Researcher: The target is a peptidase from Synechococcus sp., or possibly one domain of it: MLFFCGRRRVMQVEGYSMWPTLKPKDRVIVRPHNQHSELPAIGAIVVCIHPQQPSRRVIKRLSAVADHQLTILGDCPDASTDSREWGRIPRGHLIGEVVALVTRPLEQGS

The starting binder is a nanobody, numbered sequentially along the chain: QVQLVESGGGLVQPGRSLRLSCAASGYGVIFPEMAWYRQAPGKQRELVASIFLGFPPKYADSVKGRFTISRDNGKNTVYLQMNSLKPEDTAVYYCNVAGYEYWGQGTQVTVSS

Modeller: All structures and outcomes here are computed predictions of the interface, not measurements.

Researcher: Would Phe55→Ile + Tyr100→Asn leave the nanobody binding any differently from the starting design?

Modeller: Yes, more strongly in the prediction, so this becomes the working design. In CDR2, Ile55 keeps the phenylalanine's contact with target Gly43 and Arg61 but loses Ile42. In CDR3, Tyr100 lay against target Phe4 and Val99 and hydrogen-bonded to the Val99 backbone, whereas Asn100 finds no lasting partner. The pose shifts, and binder Pro32 leaves target Leu101. These losses don't explain the gain, and neither substitution can be credited alone.

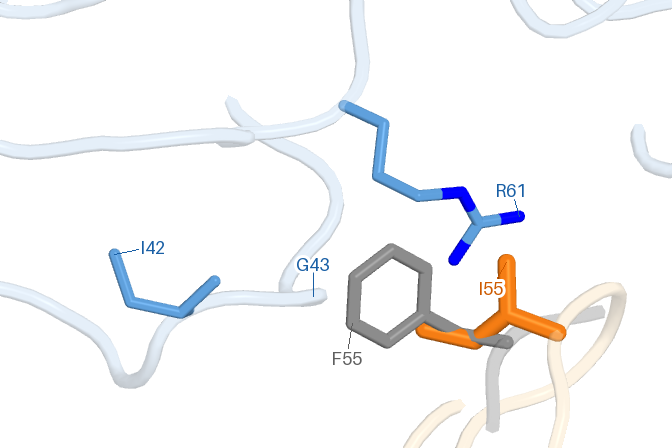
Phe55→Ile beside target Ile42, Gly43 and Arg61, with the old side chain gray, the new one orange and target residues blue. Each close-up shows one of several predicted models, with close polar atoms joined by dashes; the description keeps to bonds found in a majority of the models.

Researcher: Should I prioritize Pro32→Ile when choosing which binders to make?

Modeller: Yes, predicted binding rises, and Ile32 joins the working design. In CDR1, Pro32 rested on the target strand at Val98, Val99 and Ala100. Isoleucine touches Val98, Val99 and Ile45, and adds a backbone-to-backbone hydrogen bond with Val99. Unlike proline, it has an amide hydrogen to donate, so it probably pairs better with the strand while covering a hydrophobic patch.

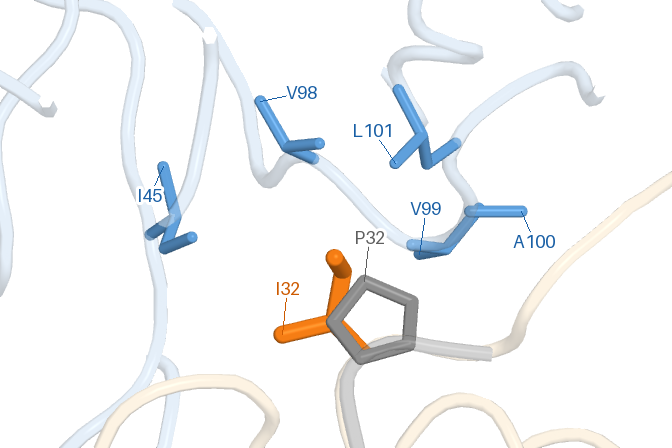
Pro32→Ile beside target Ile45 and Val98 through Leu101.

Researcher: Relative to the working design, is Phe31→Ile + Ile32→Pro + Ile55→Gly + Asn100→Pro a tighter or looser binder?

Modeller: Far looser by prediction, with no reliable pose, so it is dropped. In the working design, Phe31 touches target Phe4, Ile32 pairs with Val99, Ile55 meets Gly43 and Arg61, and Asn100 has no regular partner. Restoring proline would remove position 32's amide hydrogen, but the blame can't be divided among the substitutions.

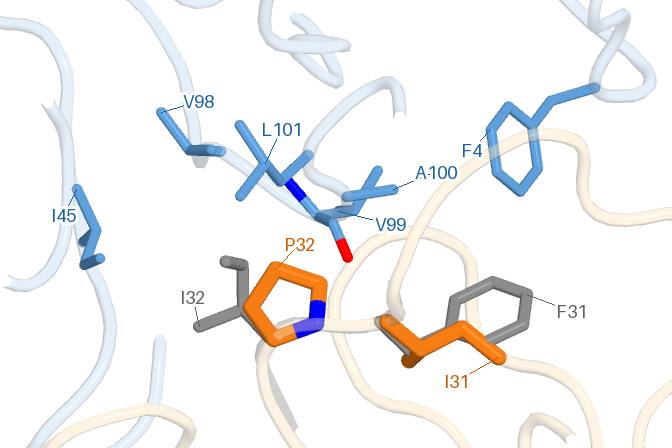
Ile32→Pro and Phe31→Ile laid onto the earlier pose, near target Phe4, Ile45 and Val98 through Leu101.

Researcher: Is the Gly28→Leu + Glu101→Tyr candidate a weaker or stronger partner for the target?

Modeller: Much weaker, the prediction suggests, and no convincing complex emerges. The working design's Gly28, in CDR1, hydrogen-bonds through its backbone to target Thr103. Its Glu101, in CDR3, forms salt bridges with target Arg8 and Arg31, which neutral tyrosine cannot do. Either substitution, or their combination, could be responsible, and neither is kept.

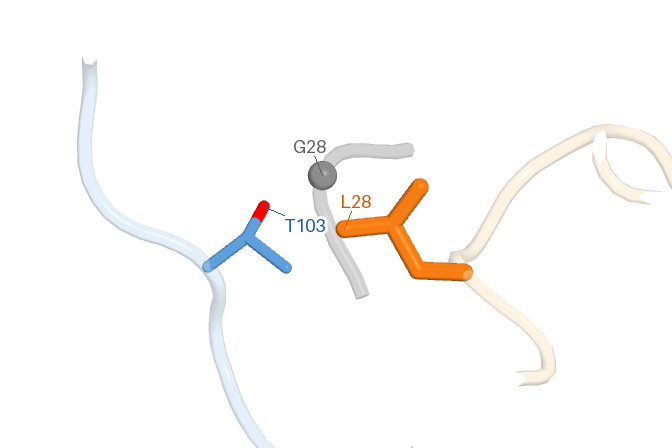
Gly28→Leu laid onto the earlier pose, beside target Thr103.

Researcher: If the binder carried Leu53→Thr, would its binding get stronger?

Modeller: No, predicted binding stays about the same, and Leu53 remains. At this CDR2 position, both residues touch target Thr21 and hydrogen-bond through their backbone to Arg61. That bond needs no particular side chain, which may be why a smaller, more polar one serves equally well.

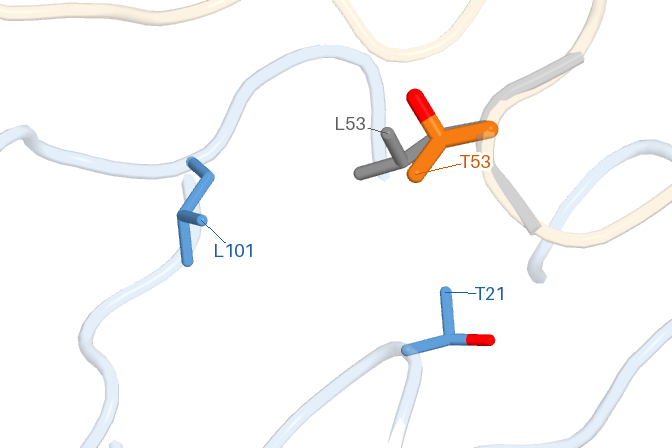
Leu53→Thr beside target Thr21 and Leu101.

Researcher: Would Phe31→Leu make any difference to binding?

Modeller: Essentially none is predicted, so Phe31 stays. The CDR1 ring lay against target Phe4, while leucine only grazes Val99 and Ala100. CDR3 also rearranges its contacts: binder Gly99 gains a backbone hydrogen bond to target Arg8, Ala98 loses its bond to Arg31, and Glu101 loses its salt bridges. Those bridges therefore look dispensable, at least in this setting.

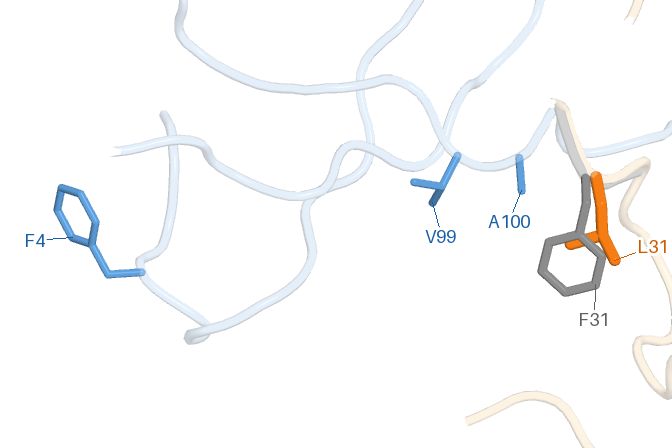
Phe31→Leu beside target Phe4, Val99 and Ala100.

Researcher: Does Val29→Leu + Ile32→Met + Ile55→Tyr + Lys58→Val deserve priority?

Modeller: No, predicted binding falls sharply and the pose becomes too uncertain to read, so it is set aside. The substitutions disturb CDR1, where Val29 touches target Leu2 and Ala100 and Ile32 sits on the strand. They also alter CDR2, where Ile55 meets target Gly43 and Arg61 and Lys58 hydrogen-bonds to the Ile42 backbone. Longer side chains might crowd these sites, but no culprit is isolated.

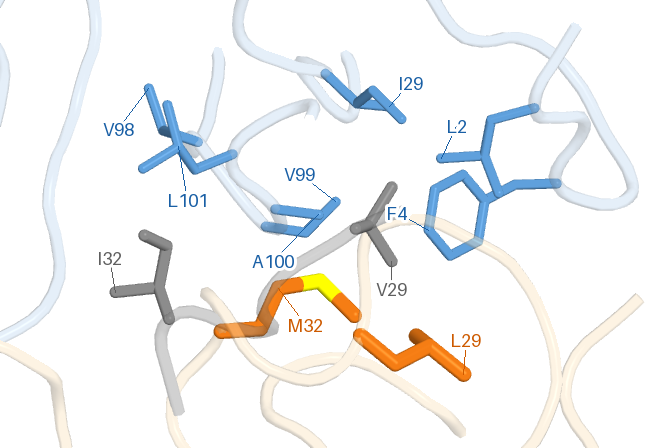
Ile32→Met and Val29→Leu laid onto the earlier pose, near target Leu2, Phe4, Ile29 and Val98 through Leu101.

Researcher: Is Ile55→Leu tighter or looser than the working design?

Modeller: Neither; predicted affinity is about equal, and Ile55 stays. Leucine lies against target Gly43 and Arg61 just as isoleucine does. The two share their size and hydrophobic character, and this site seems indifferent to where the side chain branches.

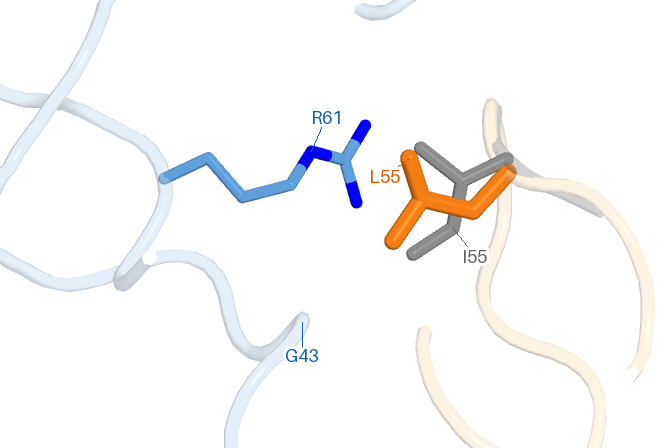
Ile55→Leu beside target Gly43 and Arg61.

Researcher: Does Val29→Gly make a weaker or stronger partner?

Modeller: Apparently neither, going by the prediction, and Val29 is retained. Valine's packing against target Leu2 and Ala100 gives way to glancing contact with Ala100 through Thr103, and binder Gly28 loses part of its hydrogen bonding to Thr103. Meanwhile binder Tyr27 settles against target Ile29 and Ala100, perhaps making up for the missing side chain.

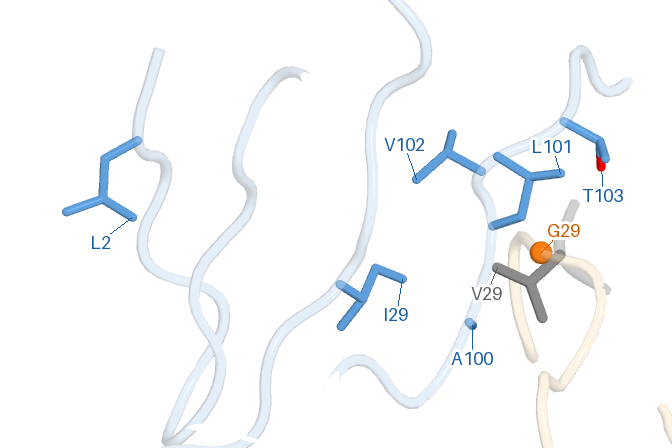
Val29→Gly beside target Leu2, Ile29 and Ala100 through Thr103.

Researcher: With Gly28→Tyr + Glu33→Tyr + Phe52→Pro + Gly99→Ser, would binding get stronger?

Modeller: Yes, it is predicted to strengthen, and all four enter the working design. In CDR1, Tyr28 keeps the backbone bonds to target Thr103 and adds contact with Pro105. Tyr33 rests on target Ala41, replacing a glutamate that sat near the like-charged Glu97. In CDR2, Pro52 keeps target Gly43 but gives up Ala44.

In CDR3, Gly99 only brushed target Arg31. Ser99 hydrogen-bonds to Arg31 through its backbone, touches Pro40, and bonds to Glu97 and the Ala41 backbone. Elsewhere, binder Phe31 gains target Ala100, Ile55 loses Gly43, and Lys58 loses its bond to Ile42. Relieved repulsion and the serine's hydrogen bonds are plausible reasons for the gain, though neither is isolated.

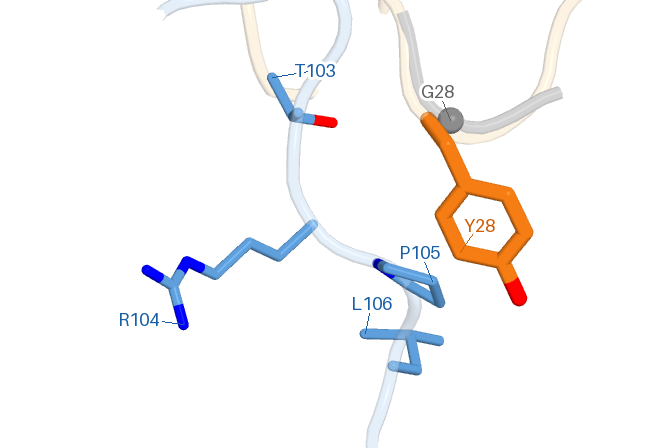
Gly28→Tyr beside target Thr103, Arg104, Pro105 and Leu106.

Researcher: Would Ile55→Ala change how well the nanobody binds?

Modeller: No, the computed binding is essentially unchanged, so Ile55 stays. Isoleucine now touches only target Arg61, and alanine preserves that contact with just a methyl group. The extra hydrophobic bulk seems to contribute little here.

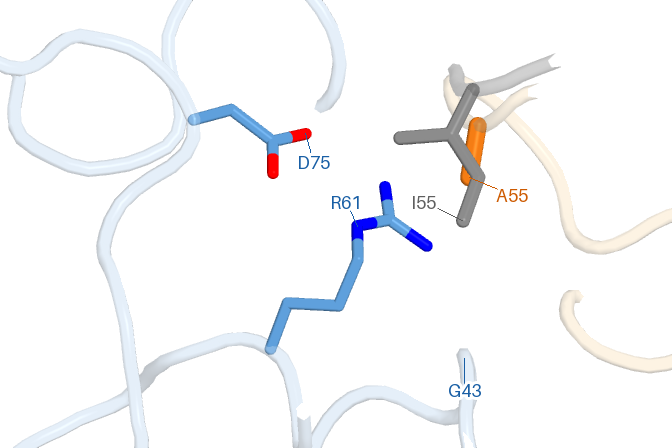
Ile55→Ala beside target Gly43, Arg61 and Asp75.

Researcher: Should Tyr28→Asn be a priority?

Modeller: There is no particular reason, since predicted binding holds level, and Tyr28 remains. Asparagine loses the packing against target Pro105 but keeps the backbone hydrogen bonds to Thr103. This suggests the main chain does the useful work at position 28, and that the ring isn't needed to sustain the earlier gain.

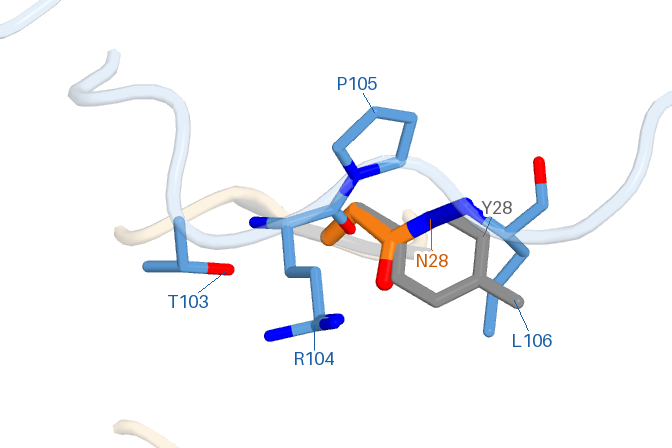
Tyr28→Asn beside target Thr103 through Leu106.

Researcher: Compared with the working design, is Ile32→Ser tighter or looser?

Modeller: Far looser in the prediction, so Ile32 stays. Isoleucine now covers target Ile45, Val98, Val99 and Ala100. Serine keeps the backbone pairing with Val99 and even adds hydrogen bonds to the Val98 and Val99 backbone, but it packs against Val98 alone. Binder Tyr28 also loses target Pro105, and Phe31 loses Ala100. The likely lesson is that extra hydrogen bonds can't replace hydrophobic coverage of this patch.

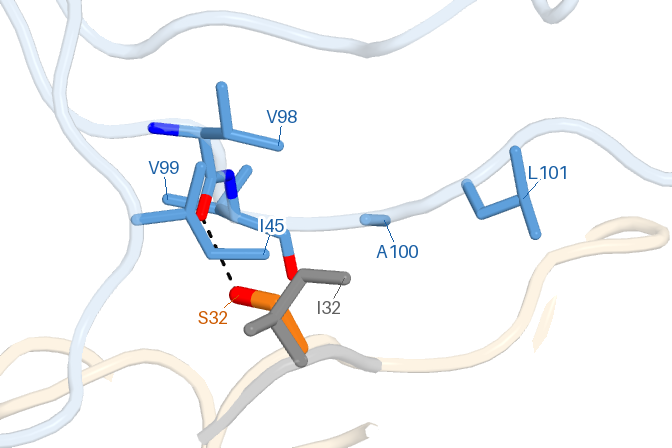
Ile32→Ser beside target Ile45 and Val98 through Leu101.

Researcher: On the present working design, does Ile55→Leu give a weaker or stronger partner?

Modeller: Neither, as modelled, and it isn't adopted. Leucine touches target Arg61, as isoleucine and alanine do. Even with the neighbouring Pro52 in place, this position appears to accept various aliphatic side chains.

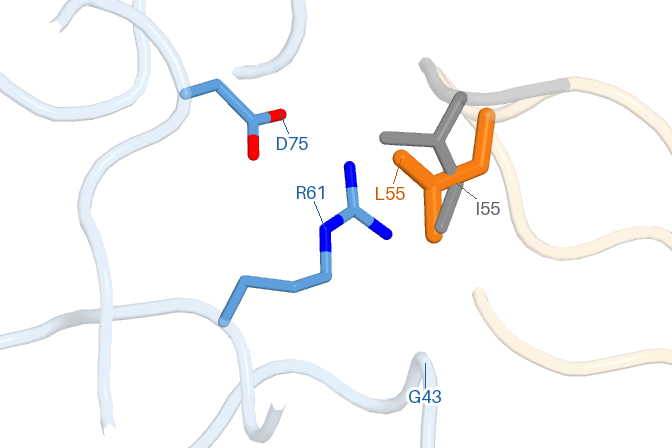
Ile55→Leu beside target Gly43, Arg61 and Asp75.

Researcher: If the binder carried Val29→Ile + Ile30→Leu, would it bind more strongly?

Modeller: No, binding is expected to stay about the same, so the working design stands. Binder position 29 trades packing on target Ala100 for a backbone hydrogen bond to Thr103. Position 30, also in CDR1, moves its packing from target Thr103 to Leu101 and keeps its backbone pairing with Leu101. These conservative swaps probably matter little because the loop stays paired with the strand.

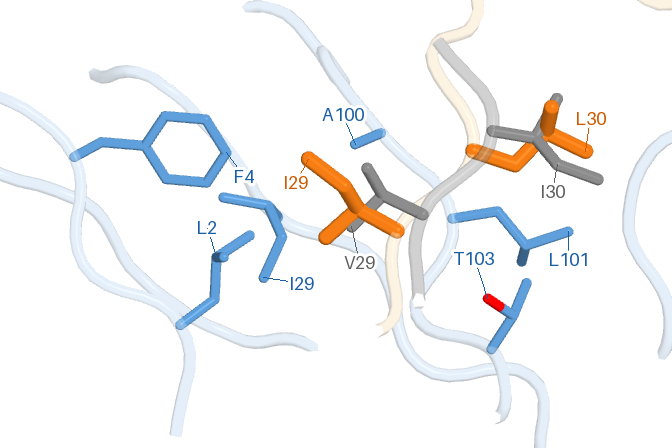
Val29→Ile and Ile30→Leu near target Leu2, Phe4, Ile29, Ala100, Leu101 and Thr103.

Researcher: Would Asn100→Phe leave the nanobody binding any differently?

Modeller: No, hardly at all by prediction, and Asn100 stays. Asparagine only skims the target loop at Glu38 and Leu39. Phenylalanine rests on target Ala41, but binder Ser99 loses its backbone bond to Arg31. The new packing and the lost bond may roughly cancel.

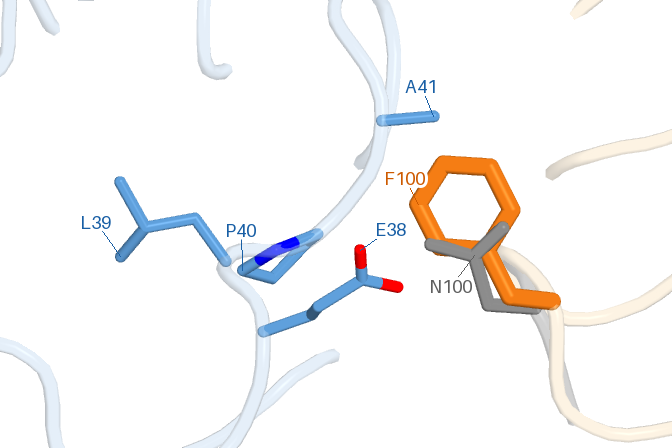
Asn100→Phe beside target Glu38, Leu39, Pro40 and Ala41.

Researcher: Should I prioritize Tyr28→Trp + Leu53→Ser + Ala98→Tyr + Ser99→His?

Modeller: No, predicted binding drops steeply, and none is carried forward. Trp28 keeps the bonds to target Thr103 but packs on Arg104 and Leu106 instead of Pro105. Ser53 keeps its backbone bond to target Arg61 and loses Thr21. In CDR3, Tyr98 still touches target Val99, but swaps alanine's backbone bond to Arg31 for packing there and a hydrogen bond to Arg8. His99 merely grazes target Arg31 and Glu97, losing the serine's whole network.

Binder Phe31, Tyr33 and Pro52 also lose their packing, although Ile30 gains target Leu101 and Ile55 regains Gly43. Bulk at binder positions 98 and 99 may displace CDR3, but that is an inference from a combined change.

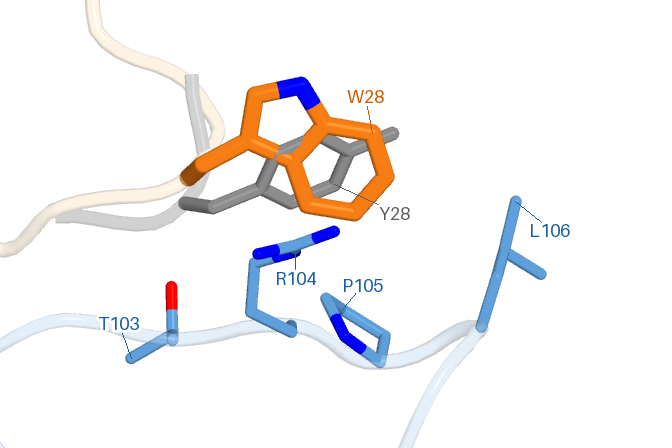
Tyr28→Trp beside target Thr103, Arg104, Pro105 and Leu106.

Researcher: Relative to the working design, is Tyr28→Thr + Ile32→Pro tighter or looser?

Modeller: Much looser, the prediction says, so both are discarded. Thr28 retains some hydrogen bonding to target Thr103 but loses the backbone-to-backbone pairing and the Pro105 contact. Pro32 still covers target Ile45 and Val98 through Ala100, yet loses the backbone bond to Val99, and binder Phe31 leaves Ala100. CDR1 thus seems to come unfastened at both ends of the strand, though the shares of the two substitutions are unknown.

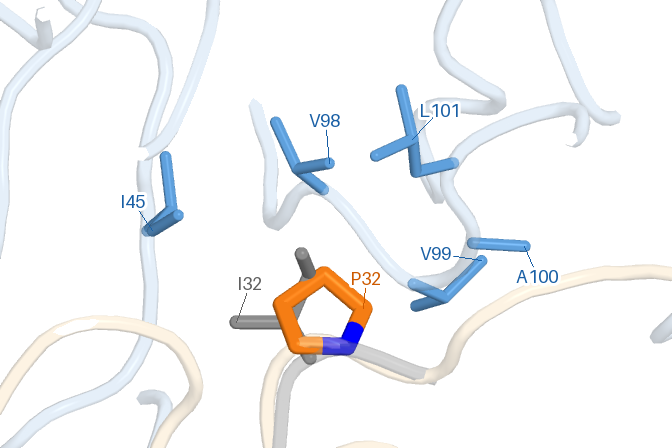
Ile32→Pro beside target Ile45 and Val98 through Leu101.

Researcher: Which design is best overall, and what does this target want?

Modeller: The best carries Gly28→Tyr + Pro32→Ile + Glu33→Tyr + Phe52→Pro + Phe55→Ile + Gly99→Ser + Tyr100→Asn. It has a confidently modelled interface and is predicted to bind far better than the start: QVQLVESGGGLVQPGRSLRLSCAASGYYVIFIYMAWYRQAPGKQRELVASIPLGIPPKYADSVKGRFTISRDNGKNTVYLQMNSLKPEDTAVYYCNVASNEYWGQGTQVTVSS

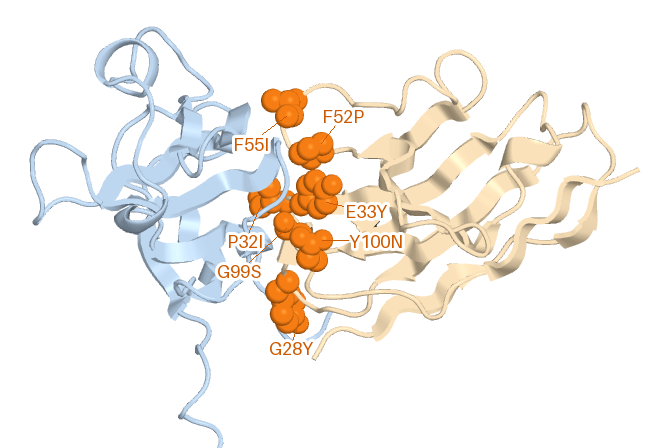
The final complex, with the target pale blue, the binder pale orange and side chains that differ from the start as orange spheres.

Modeller: Above all, the predictions favor a CDR1 that runs along the target strand, with the backbones of binder residues 28, 30 and 32 paired to target Thr103, Leu101 and Val99. Position 32 has the clearest preference: a hydrophobic side chain on a backbone able to donate a hydrogen bond, as isoleucine provides.

With less certainty, since they arrived in a group, the predictions favor an uncharged residue at binder position 33 and a small hydrogen-bonding one at 99, both near target Glu97. Binder Glu101 complements target Arg8 and Arg31, although one candidate loses those salt bridges at no net cost. There is latitude in the binder for asparagine at 28, glycine at 29, leucine at 31, threonine at 53, alanine or leucine at 55, and phenylalanine at 100.

The predictions argue against serine or proline at binder position 32 and, more tentatively, against bulky residues at 98 and 99 or any change that loosens CDR1's backbone pairing with the target.